Side-chain swaps in a nanobody designed against the molybdopterin synthase sulfur carrier subunit

Target, molybdopterin synthase sulfur carrier subunit: MVEVRYFAGAADAAGTSAETLDATPDITVGELKALLSARHGARLAPVLDVAVFLVGDEMIRDDARTVGPRVDVLPPFAGG

Starting nanobody (numbered sequentially along the chain): QVQLQESGGGLVQPGGSLRLSCAASGSDISIAYVGWYRQAPGKQREPVAISFSEDLLDYAEPVKGRFTISRDNAQNKVYLQMNSLKPEDTAVYYCWLLSPDTETMSWGQGTQVTVSS

Predicted complex (target, then binder):
Amino acid sequence: MVEVRYFAGAADAAGTSAETLDATPDITVGELKALLSARHGARLAPVLDVAVFLVGDEMIRDDARTVGPRVDVLPPFAGG
Amino acid sequence: QVQLQESGGGLVQPGGSLRLSCAASGSDISIAYVGWYRQAPGKQREPVAISFSEDLLDYAEPVKGRFTISRDNAQNKVYLQMNSLKPEDTAVYYCWLLSPDTETMSWGQGTQVTVSS
């Protein structure tokens, strides 16, 4: 099980602030994006392409990183 | 090294108000995500209010309409105005910062808020 929490525009796009996926914590960030895109479609997919992902206490840039039991989806940092 | 120092916690009656302050050093909050999390006894730390920018704010459902996060970028401080407090709001409140420069989170040491008659 993987808990996903959505913030700001990501929550609007997903239609919820949180959900639990029936997936192992061994999946990667890239695999998570694919699952969430399939589940929520065109509203969420482009948001995920630019989102900041937090796994535990770390910001994740590498889509190959495993997600663990909880992932936070935050809006992208504003350009300077 | 980023340091966050909370203040303003205390004991308050139901229906009362408190204002939490967080002084940040070692990072410019104007370019960072800043916010407040809380941890009640026996529960996991959870987000309460996050400011992604001055204009992009996110509140947890239980606190919407009652809590207001704000920034003072000139003084490098973050505030949480808490109105209409309920016993369920009893928790340690933590200031939180996510720096785009270092790509790391920072936490304060926490300030206790107790809502009880």
């Amino acid at each position: 099980m993987v808990e996903v929490r959505y913030f700001a525009g990501a929550a609007d796009a997903a239609g919820t602030s949180a959900e639990t996926l029936d997936a192992t914590p061994d999946i990667t960030v890239g695999e998570l994006k694919a699952l969430l895109s399939a589940r929520h479609g065109a509203r969420l997919a482009p948001v995920l392409d630019v989102a900041v992902f937090l796994v535990g206490d770390e910001m994740i840039r590498d889509d190959a990183r495993t997600v663990g039991p909880r992932v936070d989806v935050l809006p992208p940092f504003a350009g300077g | 090294q980023v340091q966050l120092q909370e203040s303003g916690g205390g004991l308050v009656q139901p229906g009362g108000s408190l204002r939490l302050s967080c002084a940040a050093s070692g990072s410019d909050i104007s370019i960072a995500y800043v916010g407040w999390y809380r941890q009640a006894p026996g529960k996991q730390r959870e987000p309460v209010a996050i400011s992604f920018s001055e204009d992009l704010l996110d509140y947890a459902e239980p606190v919407k309409g009652r809590f207001t996060i704000s920034r003072d970028n000139a003084q490098n401080k973050v505030y949480l105005q808490m109105n209409s407090l309920k016993p369920e709001d009893t928790a340690v409140y933590y200031c939180w910062l996510l720096s785009p420069d270092t790509e790391t989170m920072s936490w304060g040491q926490g300030t206790q808020v107790t809502v009880s008659s």

All structures were computed, and every effect described here rests on a prediction of the interface rather than on a measurement.

Design 1 swapped D to V at position 101 and M to I at position 105, both in the binder's CDR3, and was predicted to strengthen binding over the starting nanobody. Position 101 made no lasting contact with the target in either form, and I105 lay against target L54 and D57 just as methionine had. The contacts therefore did not explain the gain. Both swaps were kept, and this design became the reference.

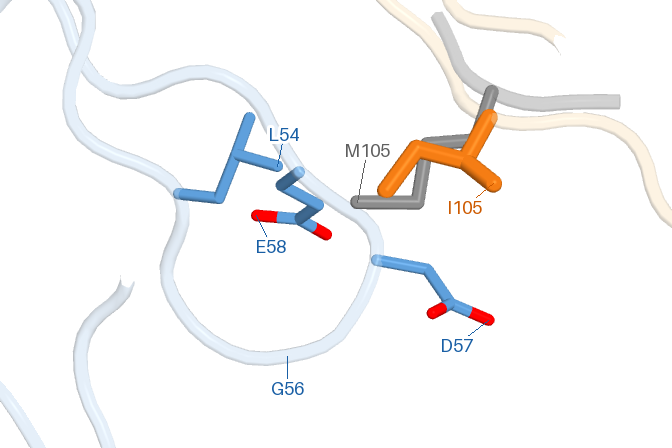
M to I at binder position 105 beside target L54, G56, D57 and E58, with the old side chain gray, the new one orange and target residues blue. In every panel, a dashed line is a polar contact in that particular model; the text follows the consensus of the predictions, so the two can differ.

Design 2, with D to W at position 58 in CDR2 and P to H at position 100 in CDR3, gave a predicted loss. Binder D58 had rested on target F7 and hydrogen-bonded to the backbone of target A8; tryptophan kept only the F7 contact. H100 met target F77 as proline had, but binder L98 lost touch with target M59. The missing hydrogen bond may have contributed, and neither swap was kept.

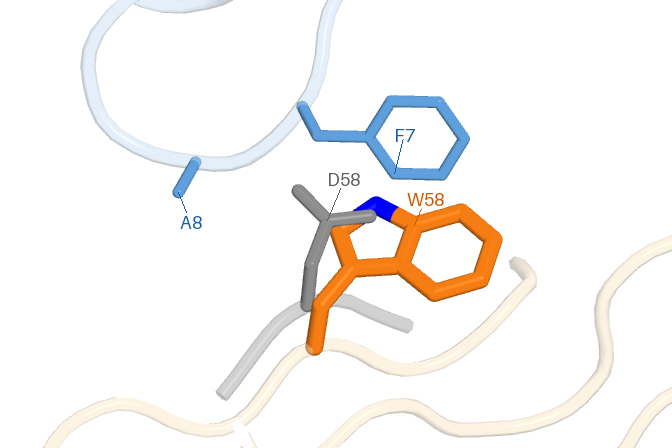
D to W at position 58, with target F7 and A8.

Design 3 combined S to A at position 99 with I to P at position 105, and underperformed the reference in silico. Position 99 only grazed the target either way. P105 stayed against target D57 but no longer reached L54. The backbone of binder P100 gained a hydrogen bond to target R61, while binder E103 stopped packing against target M59 and R61. Proline's constrained backbone may have rearranged CDR3 unfavorably.

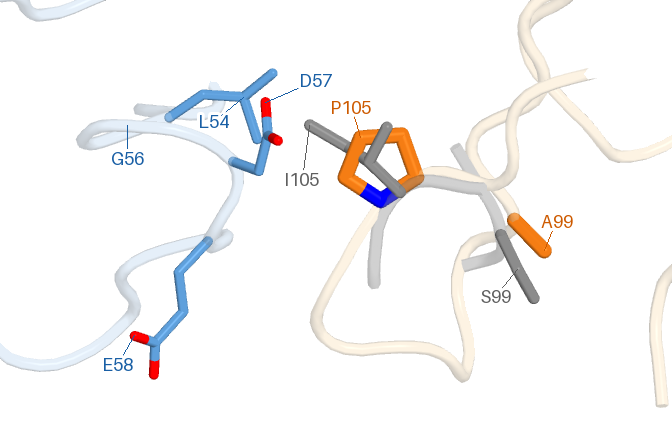
I to P at position 105 and S to A at position 99, with target L54, G56, D57 and E58.

In design 4, Y to W at position 33 in CDR1 and I to S at position 50 in CDR2 were predicted to be strongly deleterious. No reliable complex emerged. In the reference, binder Y33 lay against target L74 and F77 and hydrogen-bonded to the backbone of P75, P76 and F77, while binder I50 covered target F7. Tryptophan may have been too bulky, or serine too small and polar.

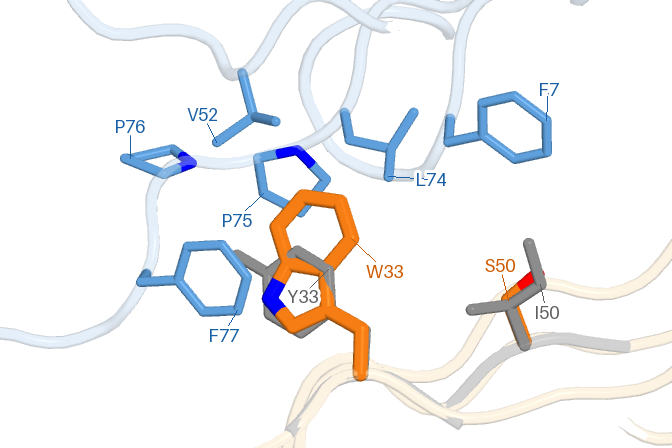
Y to W at position 33 and I to S at position 50, overlaid on the reference pose, with target F7, L74, P75, P76 and F77.

Design 5 carried Y to L at position 33 and L to H at position 98 in CDR3. It was expected to reduce affinity sharply, and its placement on the target was uncertain. Binder L98 had sat among target L54, M59 and F77, a nonpolar group probably ill suited to histidine. Leucine at 33 also removed the aromatic ring next to target F77, so either swap could have been responsible.

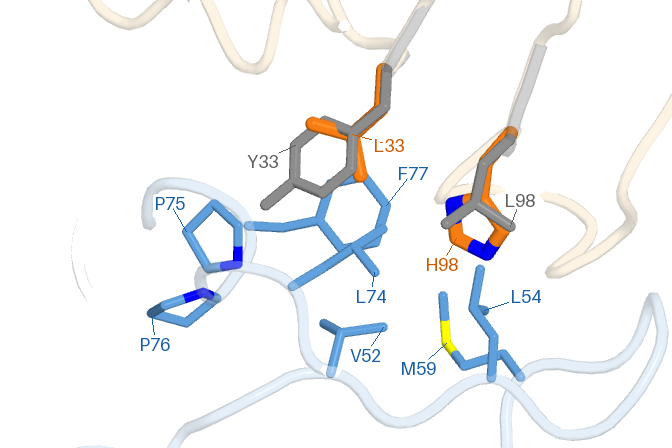
Y to L at position 33 and L to H at position 98, overlaid on the reference pose, with target L54, M59, L74 and F77.

Design 6 paired F to I at position 52 in CDR2 with E to D at position 103 in CDR3, for a large predicted loss. The binding mode could not be established. Binder F52 had spanned target F7, A8, L74 and P75, and binder E103 had lain along target M59 and R61, forming a salt bridge with the arginine. Both replacements were shorter and may have fallen short of these partners.

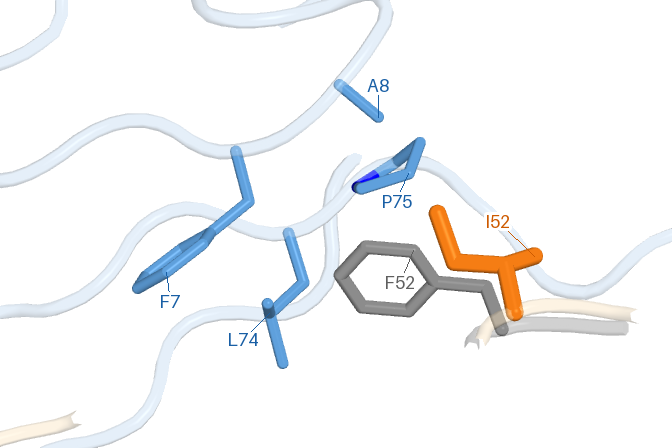
F to I at position 52, with target F7, A8, L74 and P75.

Design 7, with Y to F at position 33 and P to S at position 100, outperformed the reference in silico. F33 kept the packing against target L74 and F77 but, lacking a hydroxyl, gave up the hydrogen bonds to the target backbone. S100 still touched target F77, and binder L98 lost contact with target L54. The contacts offered no clear source for the gain, but suggested that tyrosine's hydrogen bonds were dispensable. This design became the reference.

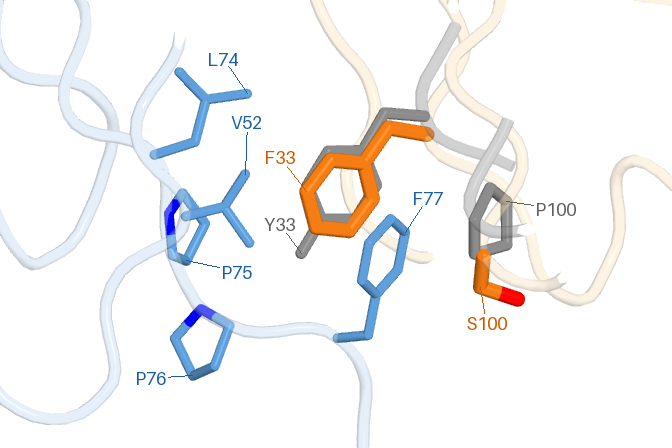
Y to F at position 33 and P to S at position 100, with target V52, L74, P75, P76 and F77.

Design 8 swapped F to G at position 33 and S to I at position 100, and was predicted to weaken binding greatly. G33 lost target L74 and only brushed F77, which I100 still contacted. The binder shifted: its F52 reached target F77, its L98 regained target L54, its I105 formed a backbone hydrogen bond with target D57, and its L56 left target A8. These adjustments apparently could not make up for the missing ring.

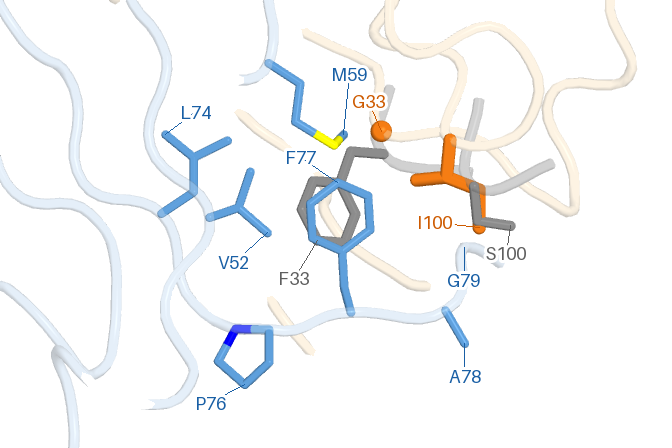
F to G at position 33 and S to I at position 100, with target V52, M59, L74, P76 and F77.

For design 9, F to S at position 33 and L to K at position 98, the predicted loss was again large. No trustworthy pose was obtained. Both original side chains had bordered target F77, with F33 also on target L74 and L98 on target M59. A small polar group and a charge were probably poor matches for this hydrophobic surface.

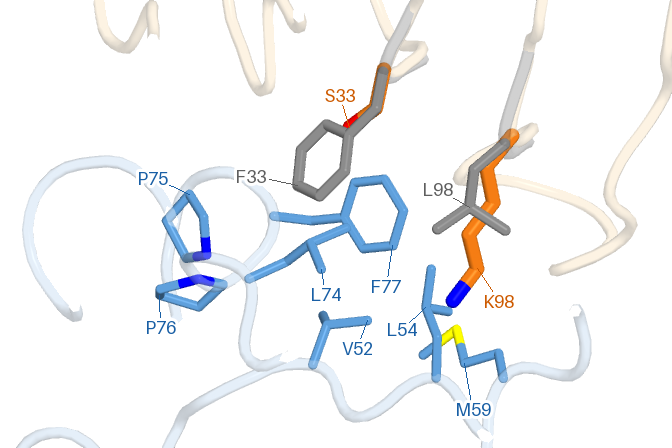
L to K at position 98 and F to S at position 33, overlaid on the reference pose, with target L54, M59, L74 and F77.

Design 10 introduced I to R at position 50 and L to I at position 98, and badly underperformed in silico. I98 preserved the contacts with target M59 and F77. R50 abandoned target F7 and formed a salt bridge with target D72, but came close to the like charge of target R5. The pose moved, pulling binder framework residue P47 off target R5 and F7 and breaking a hydrogen bond from binder Q44 to target R70. Repulsion and lost packing plausibly outweighed the salt bridge and new contacts elsewhere.

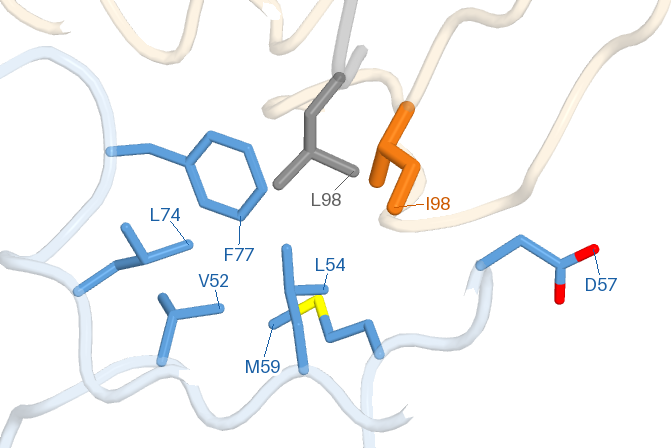
L to I at position 98, with target V52, L54, D57, M59, L74 and F77.

Design 11, with D to N at position 58 and E to L at position 103, was expected to reduce affinity. N58 reproduced the aspartate's contacts with target F7 and the A8 backbone. L103 packed against target M59 and R61 and also reached F77, but could not form the salt bridge with R61. Losing that charge pair was the likelier cause, although the swaps were not tested separately.

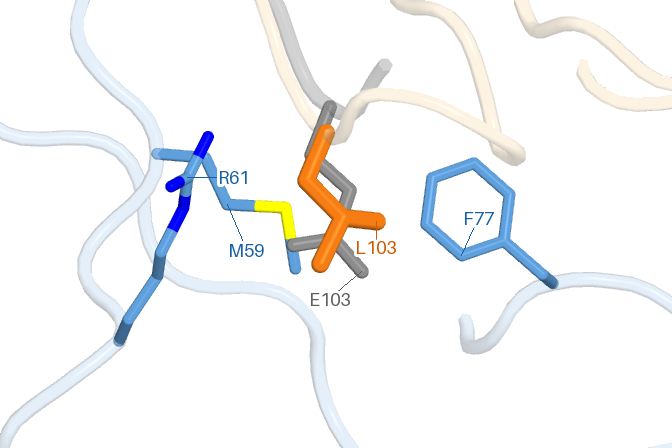
E to L at position 103, with target M59, R61 and F77.

In design 12, the CDR3 swaps W to N at position 96 and S to Y at position 99 were predicted to be highly deleterious. The binder had no well-defined position on the target. W96 had only skimmed target L54 and L74, and S99 target F77, so direct contacts explained little. The tryptophan may have supported neighboring binder residues, or tyrosine may have crowded the loop.

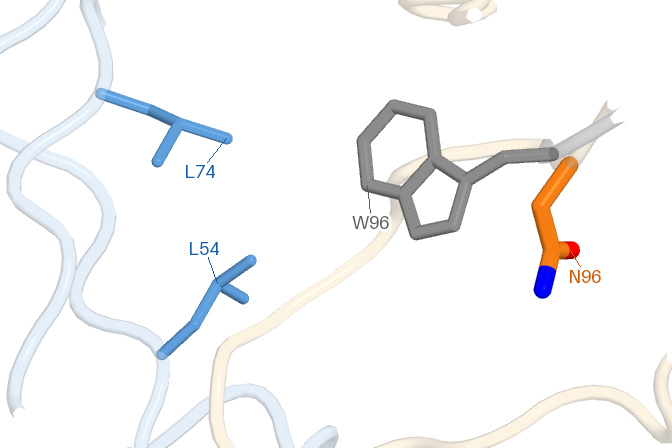
W to N at position 96, overlaid on the reference pose, with target L54 and L74.

Design 13 joined F to L at position 52 with I to W at position 105 and gave a large predicted loss. The modelled complex was unreliable. Leucine, though hydrophobic, lacked the flat ring that F52 had presented to target F7, A8, L74 and P75. Tryptophan may also have overfilled the space I105 occupied beside target L54 and D57.

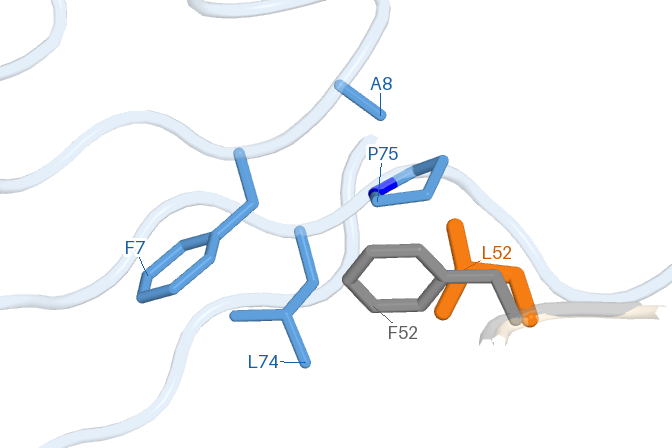
F to L at position 52, overlaid on the reference pose, with target F7, A8, L74 and P75.

Design 14 made the swaps F to Y at position 33 and S to R at position 100, and was predicted to weaken binding. Y33 kept the ring contacts and restored the hydrogen bonds to the backbone of target P75, P76 and F77. R100 stayed on target F77 and added a hydrogen bond to the backbone of target A78. The contacts did not account for the loss, though polar groups pay a price for shedding water that new hydrogen bonds may not repay.

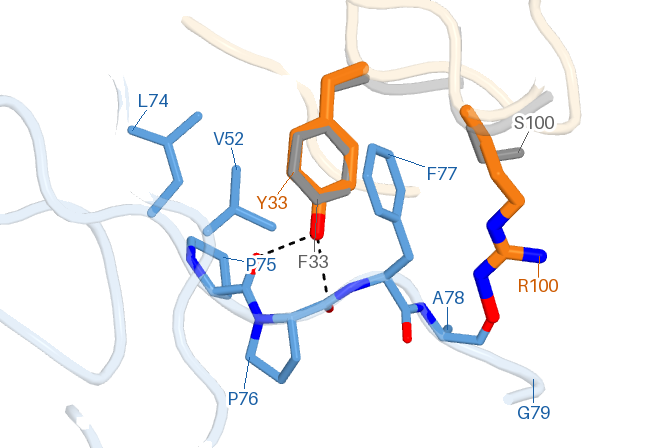
F to Y at position 33 and S to R at position 100, with target L74, P75, P76, F77 and A78.

Design 15, carrying F to W at position 52 and W to Q at position 96, fell far below the reference in silico. It could not be placed with confidence. The larger ring may not have fitted between target F7 and P75, while glutamine removed a bulky group from the fringe of target L54 and L74. Every replacement at either position accompanied a large predicted loss, but always alongside another swap.

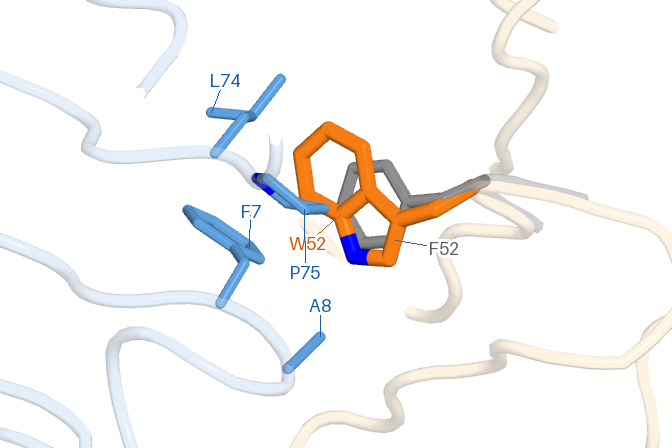
F to W at position 52, overlaid on the reference pose, with target F7, A8, L74 and P75.

Design 16 combined I to T at position 50 with D to W at position 58, and was expected to lower affinity substantially. No dependable binding mode resulted. Both positions had rested on target F7, and D58 had also bonded to the target A8 backbone. Because W58 had left a defined complex in design 2, the smaller, more polar T50 may have added to the damage, although the backgrounds differed.

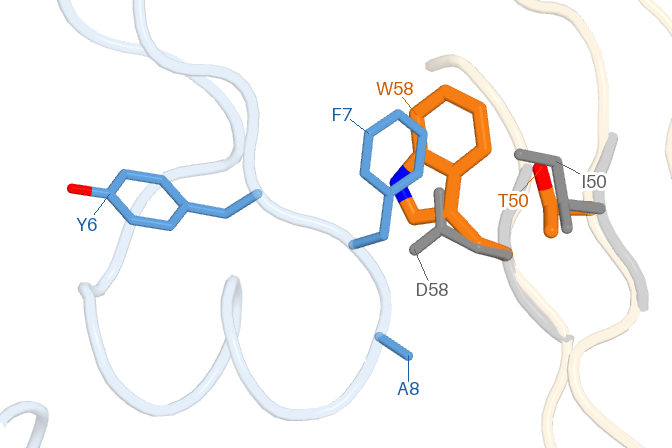
D to W at position 58 and I to T at position 50, overlaid on the reference pose, with target Y6, F7 and A8.

With D to L at position 58 and I to W at position 105, design 17 showed a steep predicted loss. Its pose was unresolved. A leucine side chain could not hydrogen-bond to the backbone of target A8 as D58 had, and tryptophan again put a large ring beside target L54 and D57, possibly with too little room.

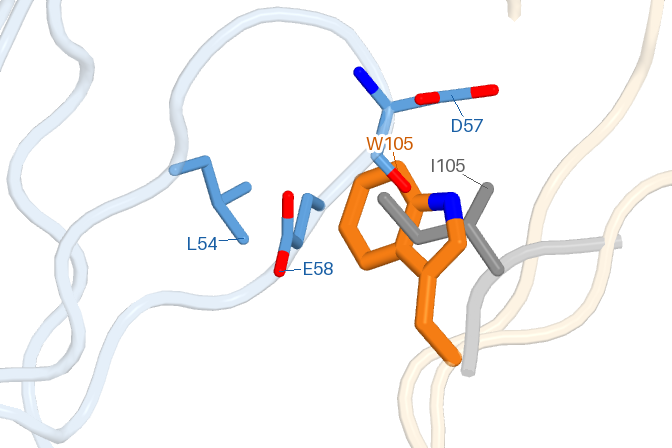
I to W at position 105, with target L54, D57 and E58.

Design 18 swapped E to V at position 54 in CDR2 and I to S at position 105, and was predicted to be beneficial. Binder position 54 had no persistent target contact before or after. S105 traded the packing on target L54 and D57 for hydrogen bonds to D57, including one between the backbones. Binder E103 gained a backbone-to-backbone bond with target M59 and binder L98 regained target L54, although binder P47 left target R5. A small polar residue may have let CDR3 pair more closely with this target loop, though a contribution from V54 could not be excluded. Both swaps were kept.

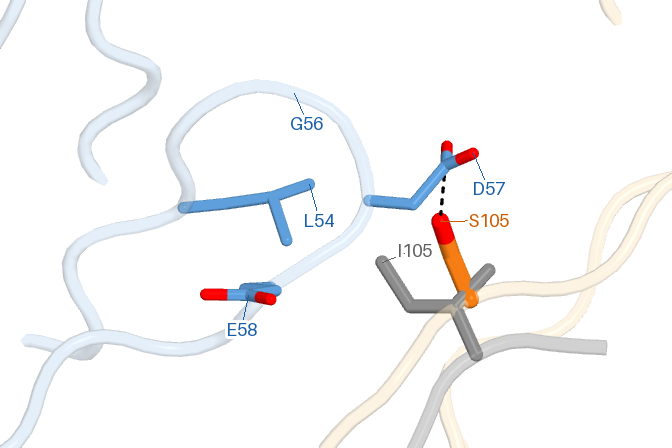
I to S at position 105, with target L54, G56, D57 and E58.

Design 18 was the best overall, with a confidently modelled interface and a large predicted gain over the start. It retained F33, V54, S100, V101 and S105.

Final nanobody: QVQLQESGGGLVQPGGSLRLSCAASGSDISIAFVGWYRQAPGKQREPVAISFSVDLLDYAEPVKGRFTISRDNAQNKVYLQMNSLKPEDTAVYYCWLLSSVTETSSWGQGTQVTVSS

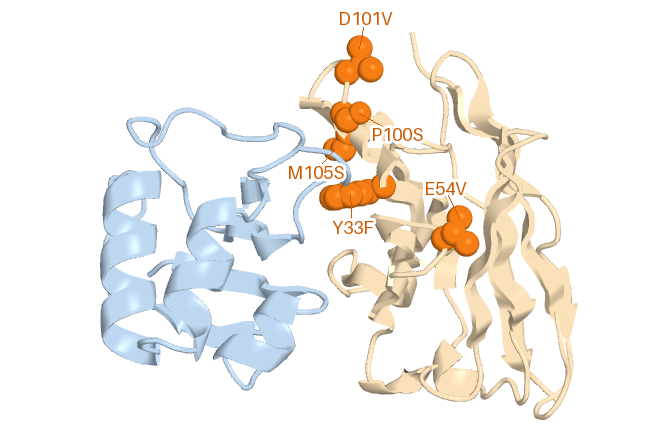
The final complex, with the target pale blue, the binder pale orange and side chains that differ from the start as orange spheres.

The predictions favored a hydrophobic center flanked by specific polar contacts, although the paired swaps left each residue's share uncertain. The center called for phenylalanine at binder position 33 against target L74 and F77, phenylalanine at 52 across target F7, A8, L74 and P75, and aliphatic side chains at 50 on target F7 and at 98 among target L54, M59 and F77. Binder P47 and L56 extended this packing. Around it, the favored binder residues were D58 bonding to the target A8 backbone, E103 pairing with target R61, a small serine at 100 beside target F77, and S105, which along with framework W107 hydrogen-bonded to target D57.

The predictions disfavored designs that removed or enlarged the rings at binder positions 33 and 52, replaced W96, put polar or charged groups at 50 or 98, gave up the hydrogen bond at 58 or the salt bridge at 103, or placed proline or tryptophan at 105. Added hydrogen bonds or salt bridges did not by themselves guarantee a predicted gain.